# Shaping a nanobody interface on a rosid papain-family peptidase

A glutamate in a loop stands out at this site as its only acidic residue, among neighbors that are mostly uncharged. The target is a peptidase C1A papain C-terminal domain-containing protein from rosids, possibly just one domain of it, and the binder is a 116-residue nanobody.

Target sequence: SNTQSSDYLAATISGYETIPSNDEEALLKAVSQQPVSTVIDGSGYVFKYYSGGVFDGECGTEMSHAVAIVGYGINEEGTKYWLVKNSWGESWGENGYMRIKRDVDAPEGMCGLARLAFYPLA

Starting nanobody: QVQLQESGGGLVQAGGSLRLSCVASGRTISNDLMVWFRQAPGKERKFVAAIFGEITLYAESVKGRFTISRDNAKNTVHLQMNSLKPEDTAVYYCHSLNLALNEGYWGKGTQVTVSS

Residues are numbered sequentially along each chain, not by an antibody scheme. All structures here are computed, and every effect on binding is estimated from those models rather than measured.

At the start, the nanobody's framework meets that glutamate, E62, with a salt bridge from R45 and packing from F37 and W106. CDR1 rests on the target's V39, M63 and L116, CDR2 reaches Y16, T18, R115, L116 and F118, and CDR3 lies over V39, S64, H65, A66 and F118. Each round edits the working design, the best one so far.

## Round 1: F52L

F52L, in CDR2, is predicted to improve binding. The phenylalanine packs against the target's Y16 and F118, while the leucine keeps F118 and exchanges Y16 for I13 as the pose shifts. A smaller, more flexible hydrophobic side chain may let the nanobody settle more comfortably. The edit enters the working design.

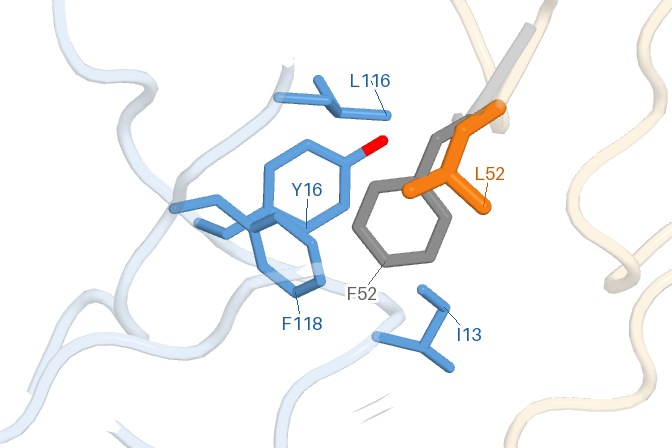
F52L, with the old side chain in gray, the new one in orange, and the target's I13, Y16, L116 and F118 in blue. In every panel, a dashed line is a polar contact in that particular model; the text goes by what most predictions agree on, which may be fewer bonds.

## Round 2: L33I/L57W/L99F

Together, L33I/L57W/L99F are predicted to impair binding severely. Beforehand, L33 in CDR1 touches the target's V39, M63 and L116, L57 in CDR2 touches R115, and L99 in CDR3 touches I13. The variant has no reliable placement on the target. Altered branching or either new ring could be responsible, and all three edits are dropped.

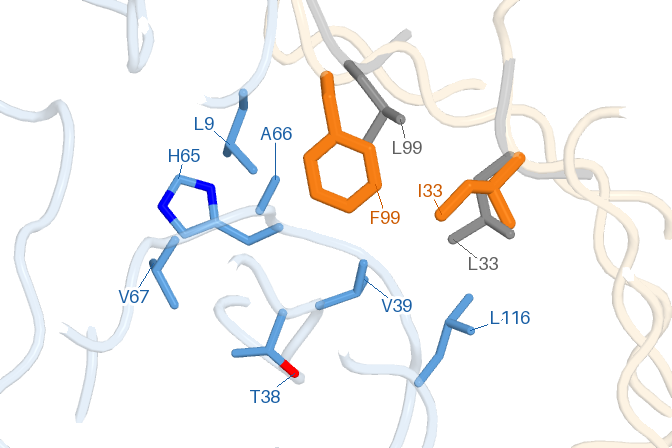
L99F and L33I, overlaid on the earlier pose, near the target's V39, H65, A66 and L116.

## Round 3: L33F

On its own, L33F is predicted to impair binding greatly. The leucine sits against the target's V39, M63 and L116, but with phenylalanine the complex cannot be modelled with confidence. Both side chains are hydrophobic, so this patch probably selects for size and shape as well. L33 stays.

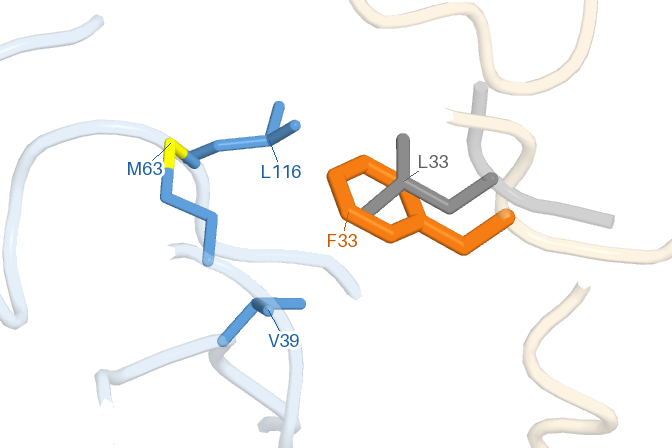
L33F beside the target's V39, M63 and L116.

## Round 4: V35E/L97T/A100V

The prediction for V35E/L97T/A100V is heavily impaired binding. In the working design, V35 in CDR1 leans on the target's M63, L97 in CDR3 covers S64 and H65, and A100 has no lasting partner. No dependable pose emerges after the edits. A charge beside methionine or a shorter, polar residue at 97 could be costly, but the effects cannot be separated. None is kept.

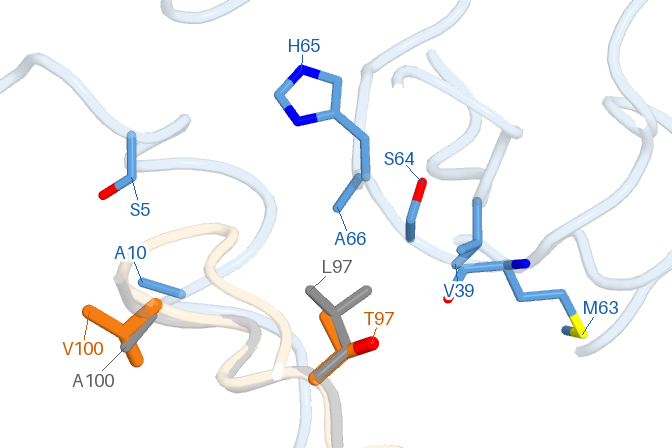
L97T and A100V, overlaid on the earlier pose, with the target's A10, S64, H65 and A66.

## Round 5: L57F

L57F, in CDR2, is predicted to impair binding sharply. Leucine packs against the target's R115, whereas the phenylalanine variant finds no convincing pose. Aromatic rings often stack well on arginine, but this spot may lack the room. The result also makes L57W a suspect in round 2. Leucine remains.

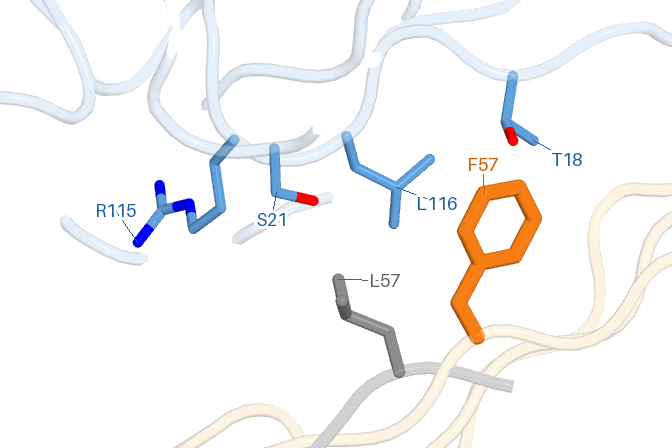
L57F among the target's T18, S21, R115 and L116.

## Round 6: N31L/L99V/A100F

The combination N31L/L99V/A100F is predicted to improve binding. In CDR1, N31 only grazes the target's I13, while L31 packs on it and makes a backbone hydrogen bond to Y16. In CDR3, residue 99 moves from I13 to Y16 and F118, and F100 reaches L9, I13 and Y16 where alanine had no steady contact.

The pose shifts, so the binder's L52 gains Y16, L33 and V35 leave M63, and F47 leaves R115. Fuller hydrophobic cover around the target's I13 and Y16 plausibly outweighs those losses, though no single edit can take the credit. All three are carried forward.

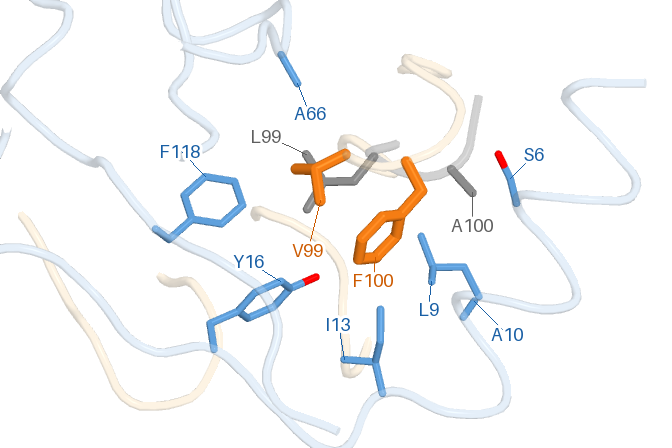
L99V and A100F facing the target's L9, I13, Y16 and F118.

## Round 7: V99F

With V99F, the model predicts greatly impaired binding. Valine contacts the target's Y16 and F118, while phenylalanine keeps F118 and trades Y16 for A66. The binder's N102 meanwhile loses its packing on H65 and A66, suggesting that the ring crowds this part of CDR3. The working design keeps valine.

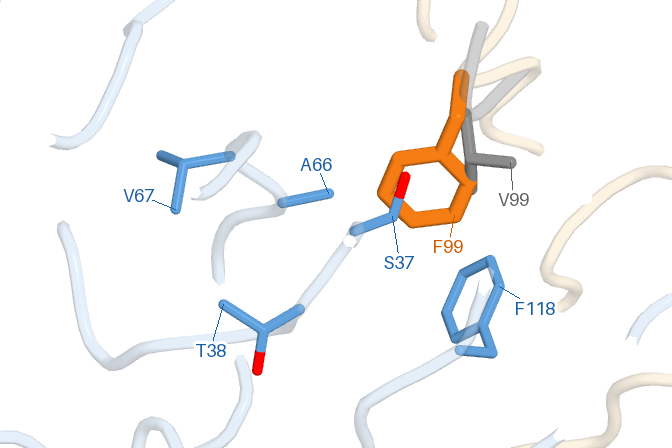
V99F, with the old binder overlaid on the new pose, near the target's T38, A66, V67 and F118.

## Round 8: I55K

I55K, in CDR2, is predicted to improve binding. Isoleucine only packs on the target's T18, whereas lysine preserves that contact and adds a hydrogen bond to S21. Its carbon chain and terminal amine seem well matched to these small hydroxyl-bearing residues. K55 joins the working design.

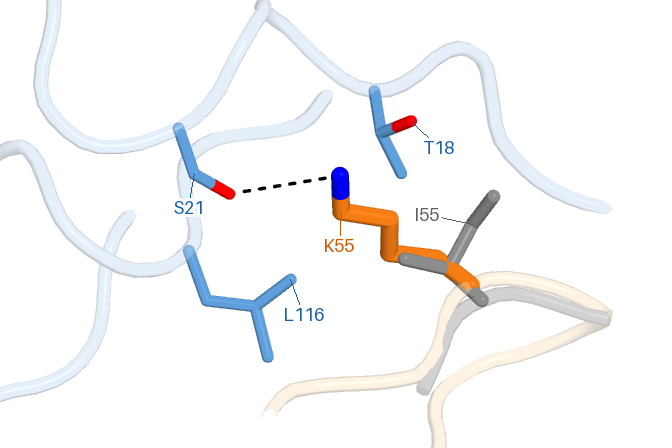
I55K next to the target's T18, S21 and L116.

## Round 9: L57T

Binding is predicted to be impaired by L57T. Leucine now rests on the target's M63 and R115, but threonine merely brushes R115 and L116, and the binder's L33 loses L116. The shorter, more polar side chain probably underfills the space. The edit is set aside.

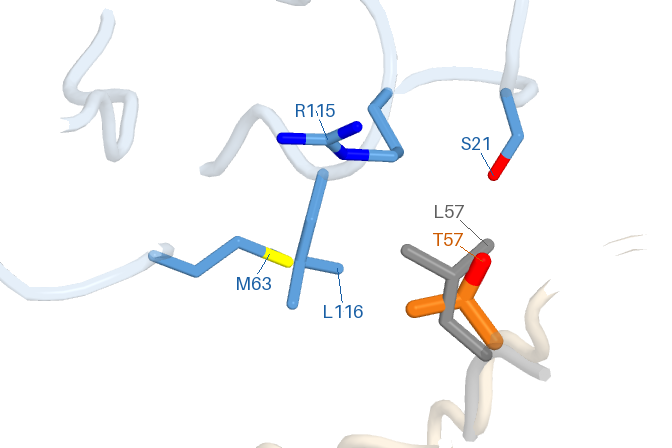
L57T with the target's M63, R115 and L116.

## Round 10: F100H

F100H leaves predicted binding essentially unchanged. Both rings pack against the target's I13 and Y16, and histidine adds a hydrogen bond to Y16. That bond may only repay the cost of burying a more polar ring. F100 is retained.

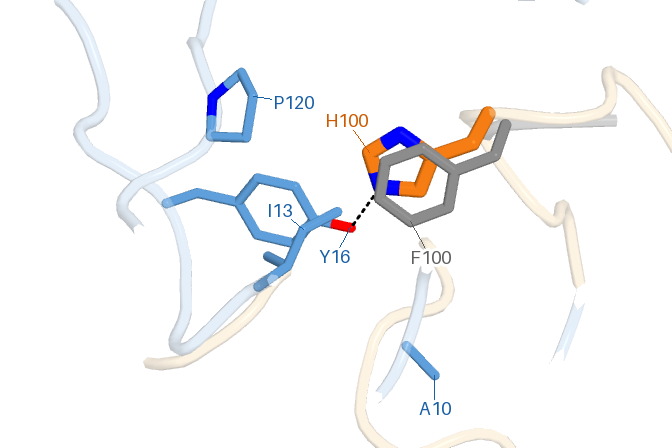
F100H by the target's A10, I13 and Y16.

## Round 11: L31F

L31F is predicted to make little difference to binding. Phenylalanine keeps the leucine's packing on the target's A10 and I13 and its backbone hydrogen bond to Y16. It also packs on Y16, and the binder's F100 picks up L9. These extra contacts bring no evident gain, and L31 stays.

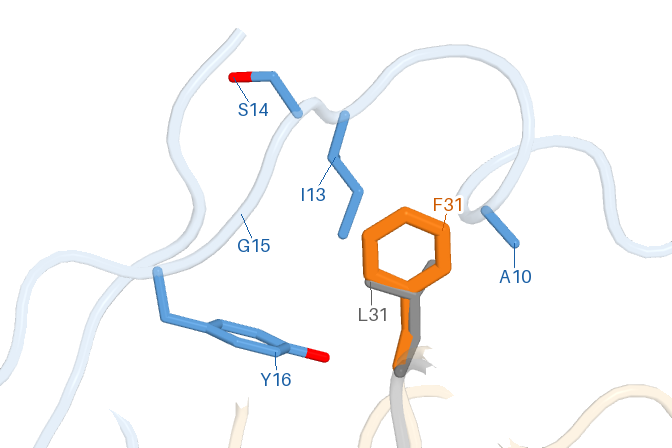
L31F alongside the target's A10, I13, G15 and Y16.

## Round 12: L57G

A large impairment of binding is predicted for L57G. Glycine gives up the leucine's contacts with the target's M63 and R115 and forms no steady ones of its own. The binder's L31 also loses I13, and L33 loses L116. With phenylalanine, threonine and glycine all faring worse, leucine appears to be the size that seats this part of the interface, and it is kept.

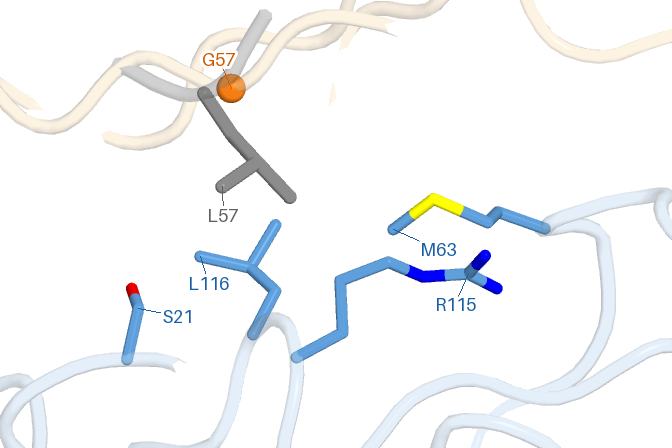
L57G near the target's S21, M63, R115 and L116.

## Round 13: L57Y/L97M/F100Y

L57Y/L97M/F100Y is predicted to impair binding substantially. The original residues cover the target's M63 and R115 (from L57), S64 and H65 (from L97), and I13 and Y16 (from F100). The variant's position on the target is too uncertain to read new contacts. Round 5 makes the ring at 57 a likely contributor, without clearing the other two edits. All are discarded.

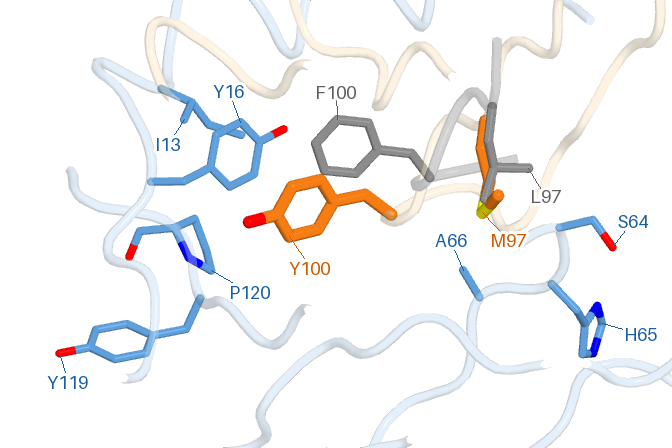
F100Y and L97M with the target's I13, Y16, S64 and H65.

## Round 14: L52V

The model expects L52V to impair binding. Valine still touches the target's Y16 and F118 and adds L116. Elsewhere in the binder, L33 loses L116 and V99 trades Y16 for A66. Taken with round 1, this suggests that leucine's intermediate size supports the surrounding packing better than either valine or phenylalanine. L52 remains.

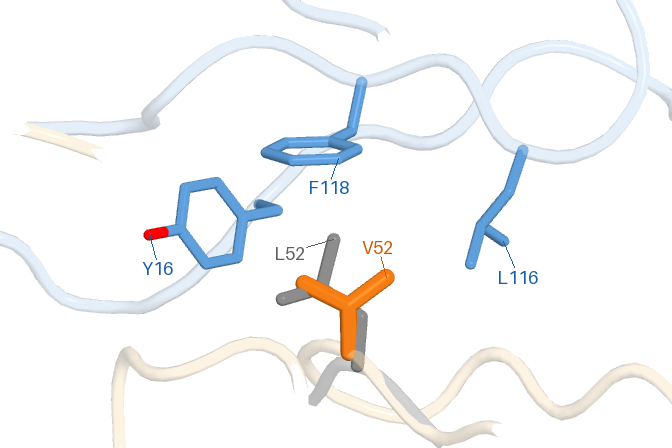
L52V against the target's Y16, L116 and F118.

## Round 15: L33G

L33G is predicted to impair binding drastically. It removes the side chain lying on the target's V39 and L116, and no trustworthy pose results. Glycine may leave a cavity and loosen CDR1. Since phenylalanine also fares badly here, the position seems to need a close fit, and leucine is retained.

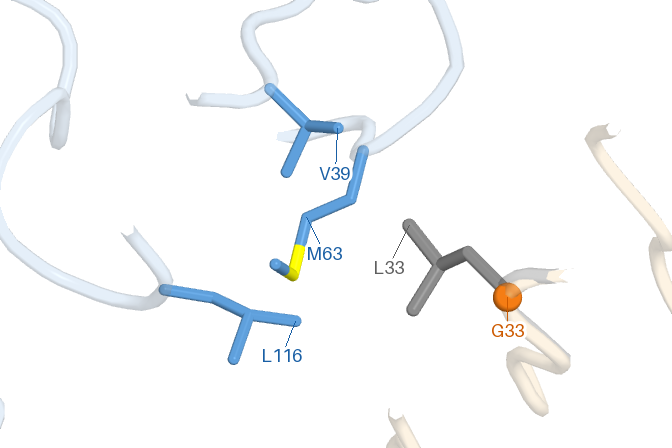
L33G, overlaid on the earlier pose, at the target's V39, M63 and L116.

## Round 16: L97P/F100M/N102D

Three CDR3 edits, L97P/F100M/N102D, are together predicted to impair binding severely. L97 covers the target's S64 and H65, and F100 covers I13 and Y16. N102 packs on H65 and A66 and hydrogen-bonds to S87 and the A66 backbone. The variant cannot be placed reliably. Proline could distort the loop, methionine removes a ring, and aspartate lacks asparagine's side-chain hydrogen-bond donor, but no cause is isolated. None is adopted.

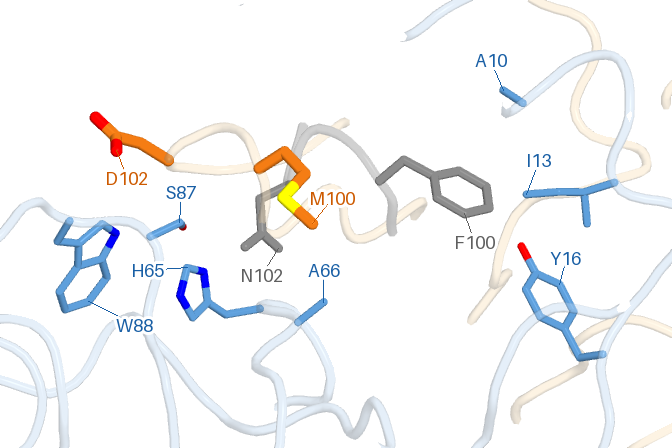
N102D and F100M, overlaid on the earlier pose, with the target's I13, Y16, H65, A66 and S87.

## The resulting design

The best design is the one reached in round 8, carrying N31L/F52L/I55K/L99V/A100F. It is predicted to bind far better than the starting nanobody, and its modelled interface is confident.

Final nanobody: QVQLQESGGGLVQAGGSLRLSCVASGRTISLDLMVWFRQAPGKERKFVAAILGEKTLYAESVKGRFTISRDNAKNTVHLQMNSLKPEDTAVYYCHSLNVFLNEGYWGKGTQVTVSS

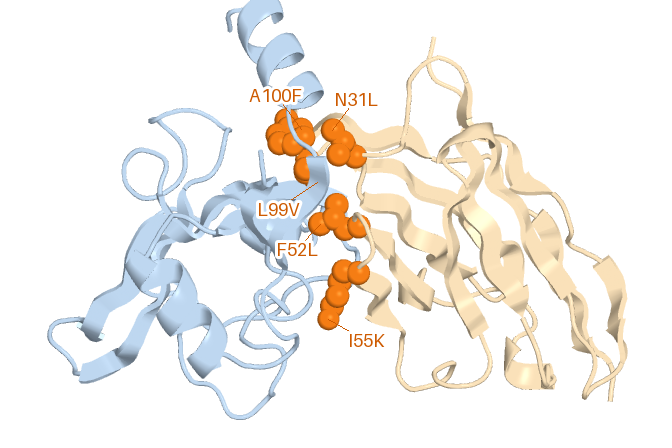
The final complex, with the target in pale blue, the binder in pale orange, and side chains that differ from the start as orange spheres.

## What this target wants

The predictions favor hydrophobic cover over the target's A10, I13, Y16 and F118, supplied by the binder's L31, L52, V99 and F100. Position 31 takes leucine or phenylalanine, and position 100 takes phenylalanine or histidine. Position 52 does best with leucine, and 99 prefers compact valine to a ring.

Leucine is also favored at 33, against the target's V39 and L116, and at 57, against M63 and R115. At 55, lysine suits the polar T18 and S21. The binder's L97 and N102 hold the region around the target's H65, while F37, R45 and W106 surround E62. These residues are reasonable to preserve, though 97 and 102 change only in combinations and the framework is untested.

The predictions argue against rings at 33, 57 and 99, and against smaller side chains at 33, 52 and 57. Added bulk or extra contacts alone do not improve predicted binding, and a side chain appears to serve best when it fills its own space while leaving its neighbors in place.